The target is a DUF1840 domain-containing protein from Alcaligenaceae.

Target sequence: MLVVFHSKAAAEVLMFSKHALPILKAAGKPYTDTLPERGVITRDQLDAAIKGIEQAIASDTESEFPDDHNDNNDSKEHPIAQPVSFRRRAFPLLAMLRLSREHDADVIWEPAPTW

Starting minibinder sequence: SNFEYLSTDFVRAQFEILKYMIENKGMSEEDARNVIYDILKALAPNYALDEDDVKELTEFIVRAYRESRARRALAQ

A model of the two together, with the target as the first chain:
Amino acid sequence: MLVVFHSKAAAEVLMFSKHALPILKAAGKPYTDTLPERGVITRDQLDAAIKGIEQAIASDTESEFPDDHNDNNDSKEHPIAQPVSFRRRAFPLLAMLRLSREHDADVIWEPAPTW
Amino acid sequence: SNFEYLSTDFVRAQFEILKYMIENKGMSEEDARNVIYDILKALAPNYALDEDDVKELTEFIVRAYRESRARRALAQ
Repeated sequence: MLVVFHSKAAAEVLMFSKHALPILKAAGKPYTDTLPERGVITRDQLDAAIKGIEQAIASDTESEFPDDHNDNNDSKEHPIAQPVSFRRRAFPLLAMLRLSREHDADVIWEPAPTW
Repeated sequence: SNFEYLSTDFVRAQFEILKYMIENKGMSEEDARNVIYDILKALAPNYALDEDDVKELTEFIVRAYRESRARRALAQ
């Protein structure tokens, strides 16, 4: 399912619900397996949501550094054509939350239109 | 940073391209889908889309077109 995030403070962000779910869990939402089709991060929740996502990005970035003692073939060279990281997937929504905090605006999401 | 955000406007533009190819150029749905897939694949690095994202987005756009077409047919 494709969802769209809205804020009066920022341009819309589209994301697949499977990617939005871990981001919203990091933001403090109580979801487990399924993202609700609609929801809100109210302006009073934004600071905690931003901090939670920032912390999840920091933890994910550290786990991406394979500090395994002998890394079979991984000498700091970037992986070839790699999957999109949690940080890259979260960044557009994190930017929206930061702008929304700055402008005291709620953030909502709903299913993407089919026109 | 070094990529665009996926937006409703971007996705709608792909929907309108798909619609144009089928309805105005007489292209088959399969061929039009393959063009949309190739467009999204070429743009994927700019929008933080991996291969699975490109496939899933292409399928969403085709479904959105079919639903839109069905709604227009019912309005007749």

All structures and binding outcomes described here are computed predictions, not measurements.

Y5->I, in the binder's N-terminal loop, is predicted to improve binding. The tyrosine lies against target F91 and P92, whereas the isoleucine keeps P92 and exchanges F91 for the strand residue V13. A compact aliphatic side chain may fit this nonpolar patch better than a phenol ring. This mutant becomes the incumbent, the design on which further substitutions are made and judged.

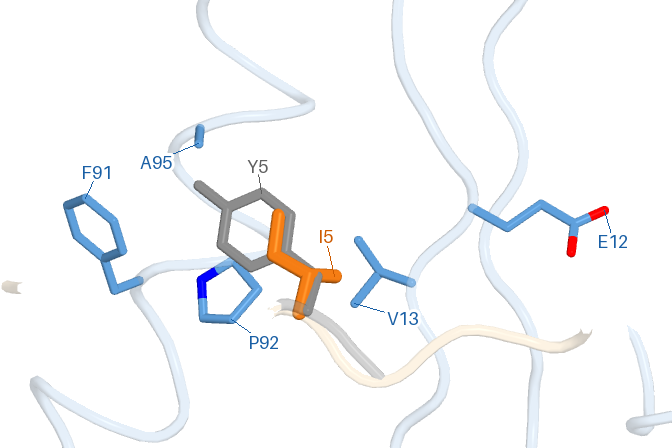
Y5->I beside target V13, F91 and P92, with the old side chain in gray, the new one in orange and target residues in blue. Dashes in these pictures mark polar contacts in a single prediction; the text counts only contacts that most of the models share.

R12->K, in binder helix 1, leaves predicted affinity essentially unchanged. Both side chains rest against target W115, suggesting that the guanidinium group is dispensable when another long, basic residue takes its place. The incumbent is retained.

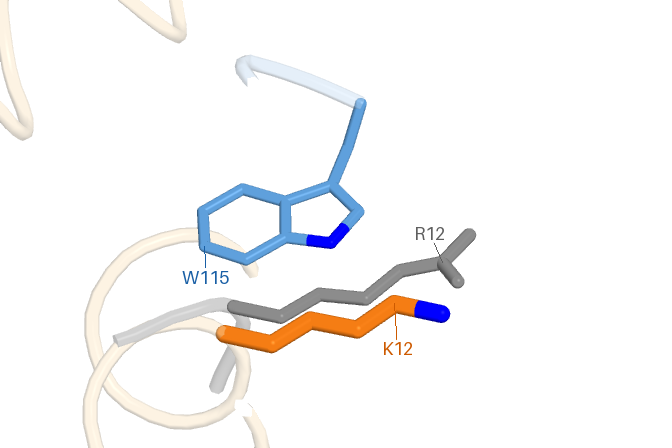
R12->K next to target W115.

With T8->K/F15->Y/S68->R, predicted affinity decreases. In binder helix 1, K8 replaces a hydrogen bond to target E12 with a salt bridge and leaves target W115, while Y15 stays on that tryptophan. In helix 3, R68 touches W115 but lacks the serine's hydrogen bond to its backbone, and binder R71 loses its hydrogen bonds to target T114 and W115. These losses at the target's C terminus may outweigh the new charge pair, and the mutant is discarded.

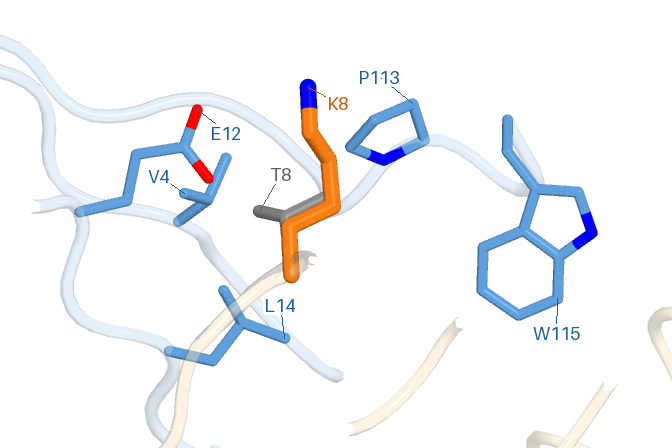
T8->K among target E12, L14, P113 and W115.

I5->T/R12->M is predicted to impair binding and is not kept. Both positions retain their partners, binder T5 meeting target V13 and P92, and binder M12 meeting target W115. Helix 3 gains contact with W115 while losing some with target A112 and T114. A hydroxyl in a nonpolar patch or the loss of charge at position 12 could be responsible, but the contacts do not distinguish them.

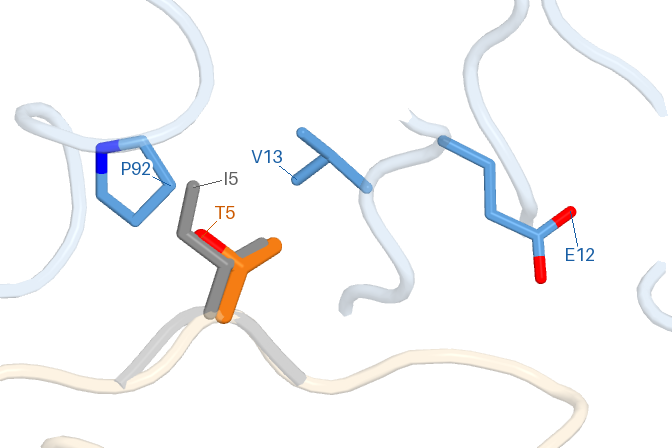
I5->T near target E12, V13 and P92.

For F15->S/L49->A/F60->Y, predicted affinity decreases sharply, so the incumbent stands. Binder S15 scarcely reaches target W115, against which the phenylalanine rests, and loop position 49 only grazes target V84 in either form. In helix 3, Y60 stays on target L2 and forms hydrogen bonds to the backbone of A112 and P113. Removing the aromatic partner of W115 is a plausible cause, although that substitution is not tested alone.

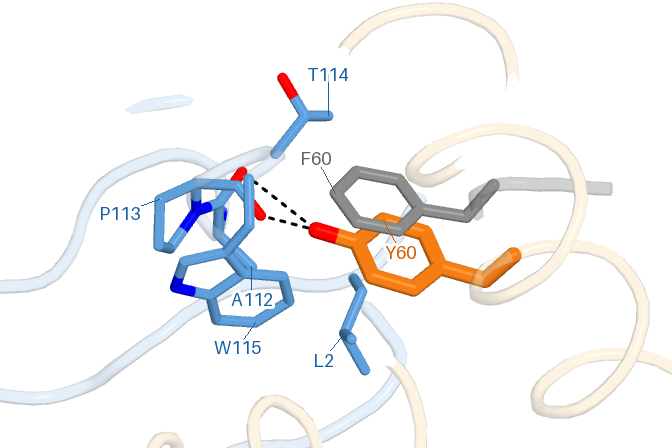
F60->Y with target L2 and A112 through W115.

K41->Y/F60->W increases predicted affinity. In binder helix 2, K41 has no persistent partner, but the tyrosine lies against target H78 and I80 and forms a hydrogen bond to H78. Binder W60 preserves the contacts with target L2, A112 and T114, and its larger ring also reaches W115. Either substitution may help by burying more surface, and both are carried forward.

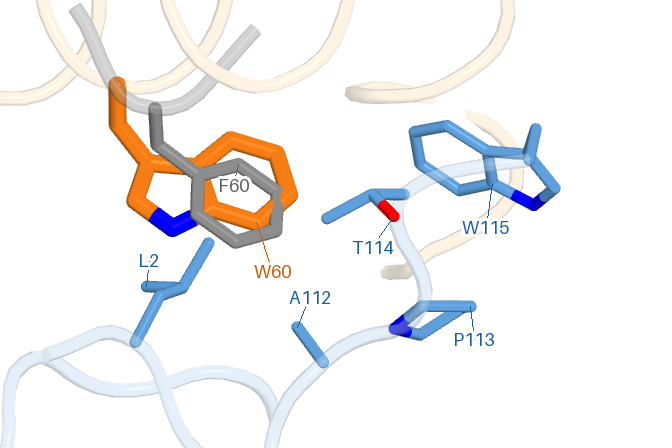
F60->W with target L2, A112, T114 and W115.

L6->K, in the N-terminal loop, is predicted to impair binding. Binder L6 meets target L14 through both nonpolar contact and a hydrogen bond between backbones. The lysine keeps neither and touches target A11 instead, while binder F3 leaves target R88 and binder I5 leaves target V13 and P92. The leucine therefore appears to anchor the whole loop, and it is retained.

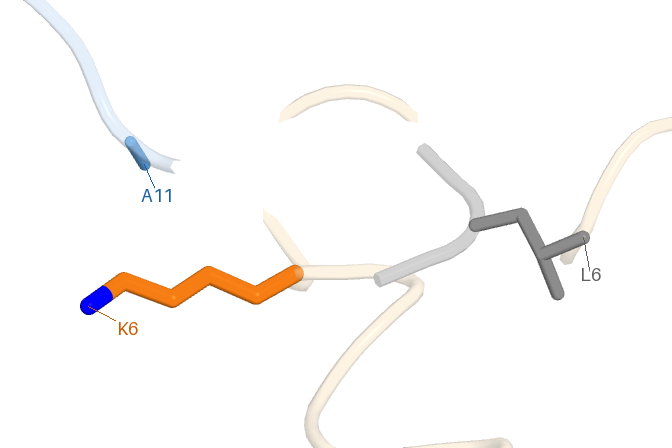
L6->K near target A11, with the old binder superposed on the new pose.

The mutant E23->D/Y41->R/W60->Y has decreased predicted affinity and is set aside. Binder position 23, in helix 1, makes no lasting contact in either form. R41 still touches target I80 but loses H78, and Y60 trades the indole's packing against target A112, T114 and W115 for hydrogen bonds to the backbone of A112 and P113. Reduced aromatic contact at either site could account for the decrease.

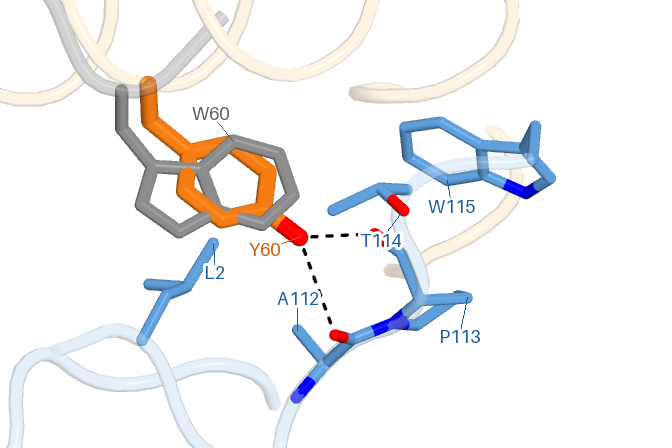
W60->Y beside target L2 and A112 through W115.

With F3->P, in the N-terminal loop, predicted affinity increases. The phenylalanine contacts only target R88, whereas the proline sits against R88, F91 and P92 on the target helix. The backbone of binder S1 also gains a hydrogen bond to R88, although binder T8 loses contacts with target V4 and E12. Proline's restricted backbone may shape the loop to follow the helix. The substitution joins the incumbent.

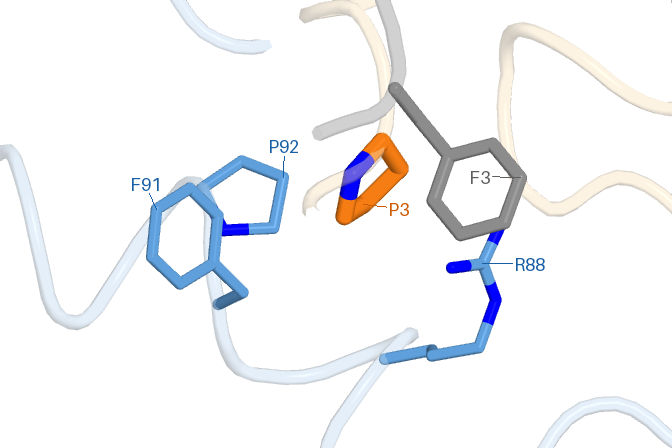
F3->P against target R88, F91 and P92.

F15->G/D50->W is predicted to impair binding severely and is rejected. Binder G15 has almost no contact with target W115, and binder V11 loses that residue too. In the loop before helix 3, W50 spreads over target I80 through V84 but forfeits the aspartate's salt bridge to target R89. The added surface apparently cannot compensate for the missing ring, the missing charge pair or glycine's tendency to destabilize a helix.

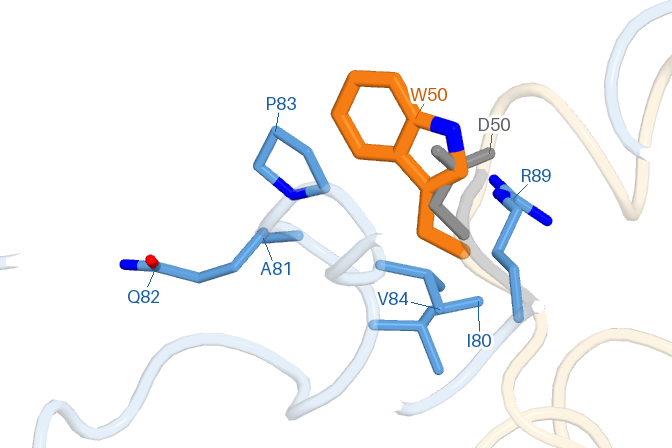
D50->W alongside target I80 through V84 and R89.

I5->P/T8->V/R12->K is predicted to improve binding. Binder P5 only brushes the patch that isoleucine occupies, and K12 remains on target W115. Near the start of helix 1, V8 nestles among target V4, E12, L14 and P113, with a hydrogen bond from its backbone to E12. Replacing a hydroxyl with a methyl plausibly suits this largely nonpolar site, but the gain cannot be assigned to one substitution. All three are carried forward, despite lost contacts with target T114 and the approach of binder D9 to the similarly charged target E12.

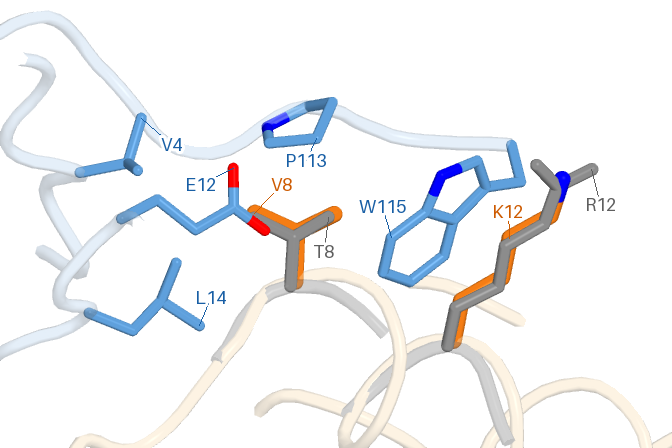
T8->V/R12->K with target V4, E12, L14, P113 and W115.

N2->P/E16->L has little effect on predicted affinity. Binder loop position 2 touches target F91 as either residue, and position 16 in helix 1 has no regular partner before or after. The incumbent is unchanged.

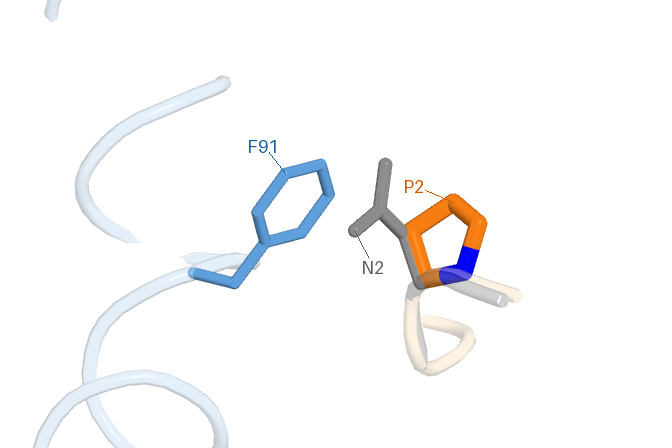
N2->P beside target F91.

P5->Y/K55->S decreases predicted affinity and is not adopted. Binder Y5 makes fuller contact with target V13 and P92 than the proline does, while position 55 in helix 3 has no stable contact either way. The contacts alone do not explain the decrease, but it agrees with the earlier preference for isoleucine over tyrosine at position 5.

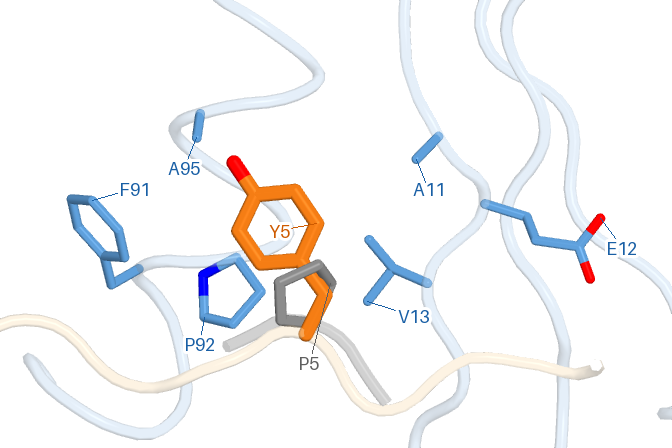
P5->Y near target E12, V13, F91 and P92.

For P5->R/E51->L/W60->Y, predicted affinity stays about the same. Binder R5 gains a salt bridge to target E12 and a hydrogen bond to its backbone. At the start of helix 3, L51 loses the main-chain hydrogen bond to target I80, and further along Y60 gives up target A112 and W115 while bonding to the P113 backbone. Gains and losses may cancel, and the incumbent remains.

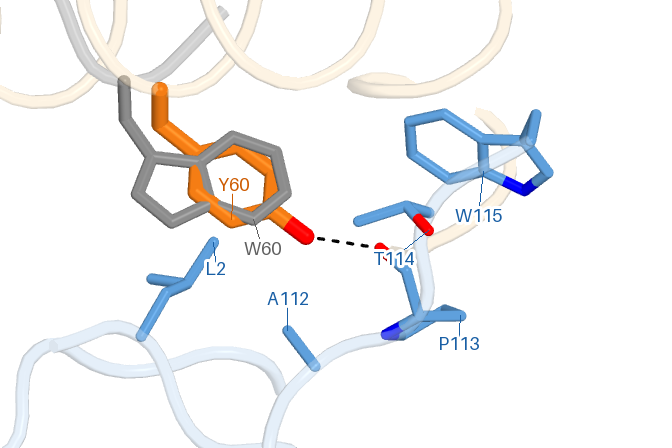
W60->Y with target L2, A112, P113 and W115.

E51->Q is predicted to be neutral for binding and is not carried forward. The binder glutamate lies against target I80 and shares a backbone hydrogen bond with it, whereas the glutamine makes only glancing contact. This particular interaction thus seems to contribute little.

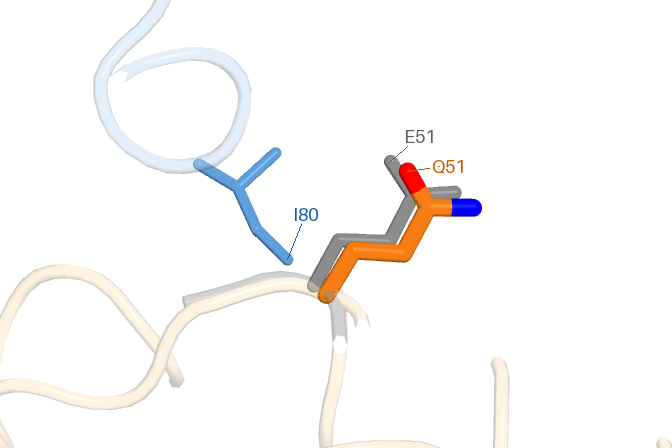
E51->Q next to target I80.

D50->E/D53->E causes a large decrease in predicted affinity. Both binder residues keep their salt bridges to target R89, and they add hydrogen bonds to the target V84 backbone and H19, respectively. Elsewhere, however, binder P3 loses target P92, and binder V8 loses target V4 and its hydrogen bond to E12. The longer side chains may preserve the charge pairs only by displacing the binder. The aspartates are kept.

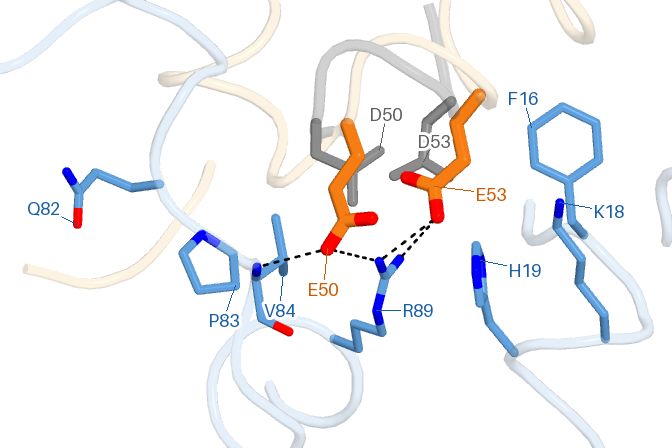
D50->E/D53->E around target H19, V84 and R89.

With N2->P/E4->L/A42->V, predicted affinity is again much the same, and the incumbent stays. Binder P2 keeps the contact with target F91, loop position 4 remains at the fringe of target P92, and position 42 in helix 2 finds no consistent partner. The added nonpolar groups appear to have little to engage.

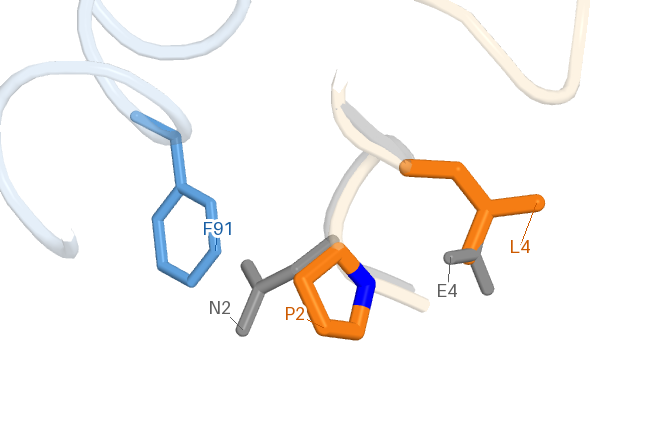
N2->P/E4->L near target F91.

The best design overall is F3->P/Y5->P/T8->V/R12->K/K41->Y/F60->W. Its predicted binding is far better than that of the starting design, and its interface is modelled with confidence.

Final sequence: SNPEPLSVDFVKAQFEILKYMIENKGMSEEDARNVIYDILYALAPNYALDEDDVKELTEWIVRAYRESRARRALAQ

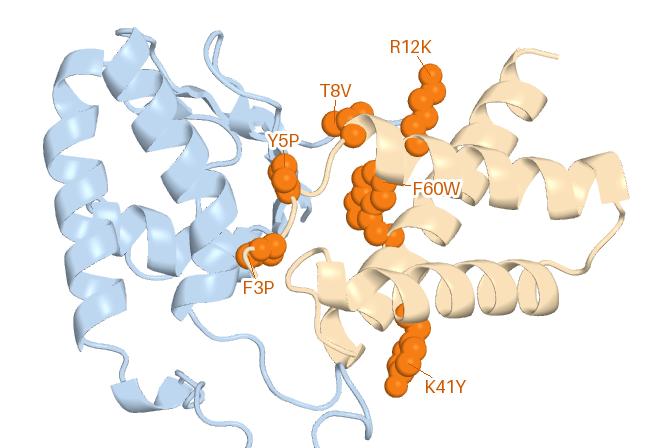
The final complex, with the target in pale blue, the binder in pale orange and side chains that differ from the start as orange spheres.

The predictions favor a binder that covers the target's strand residues and C-terminal tryptophan with nonpolar side chains. Single substitutions support proline at binder position 3, against target R88, F91 and P92, and leucine at position 6, paired with target L14. Combined substitutions suggest a small hydrophobic residue at position 8, phenylalanine at 15 against target W115, tyrosine at 41 against target I80, and tryptophan at 60 spanning target L2, A112 and W115. Position 12 accepts lysine or arginine. Polar contacts complete the modelled interface: binder D50 and D53 pair with target R89, binder E56 pairs with target K18, and binder S68 and R71 form hydrogen bonds to the target W115 backbone.

The predictions disfavor lysine at binder position 6 and tyrosine at position 5, where isoleucine and proline both occur in improved mutants. With less certainty about the individual substitutions, they also argue against shrinking F15, replacing D50 with a bulky neutral residue, or lengthening both aspartates to glutamate.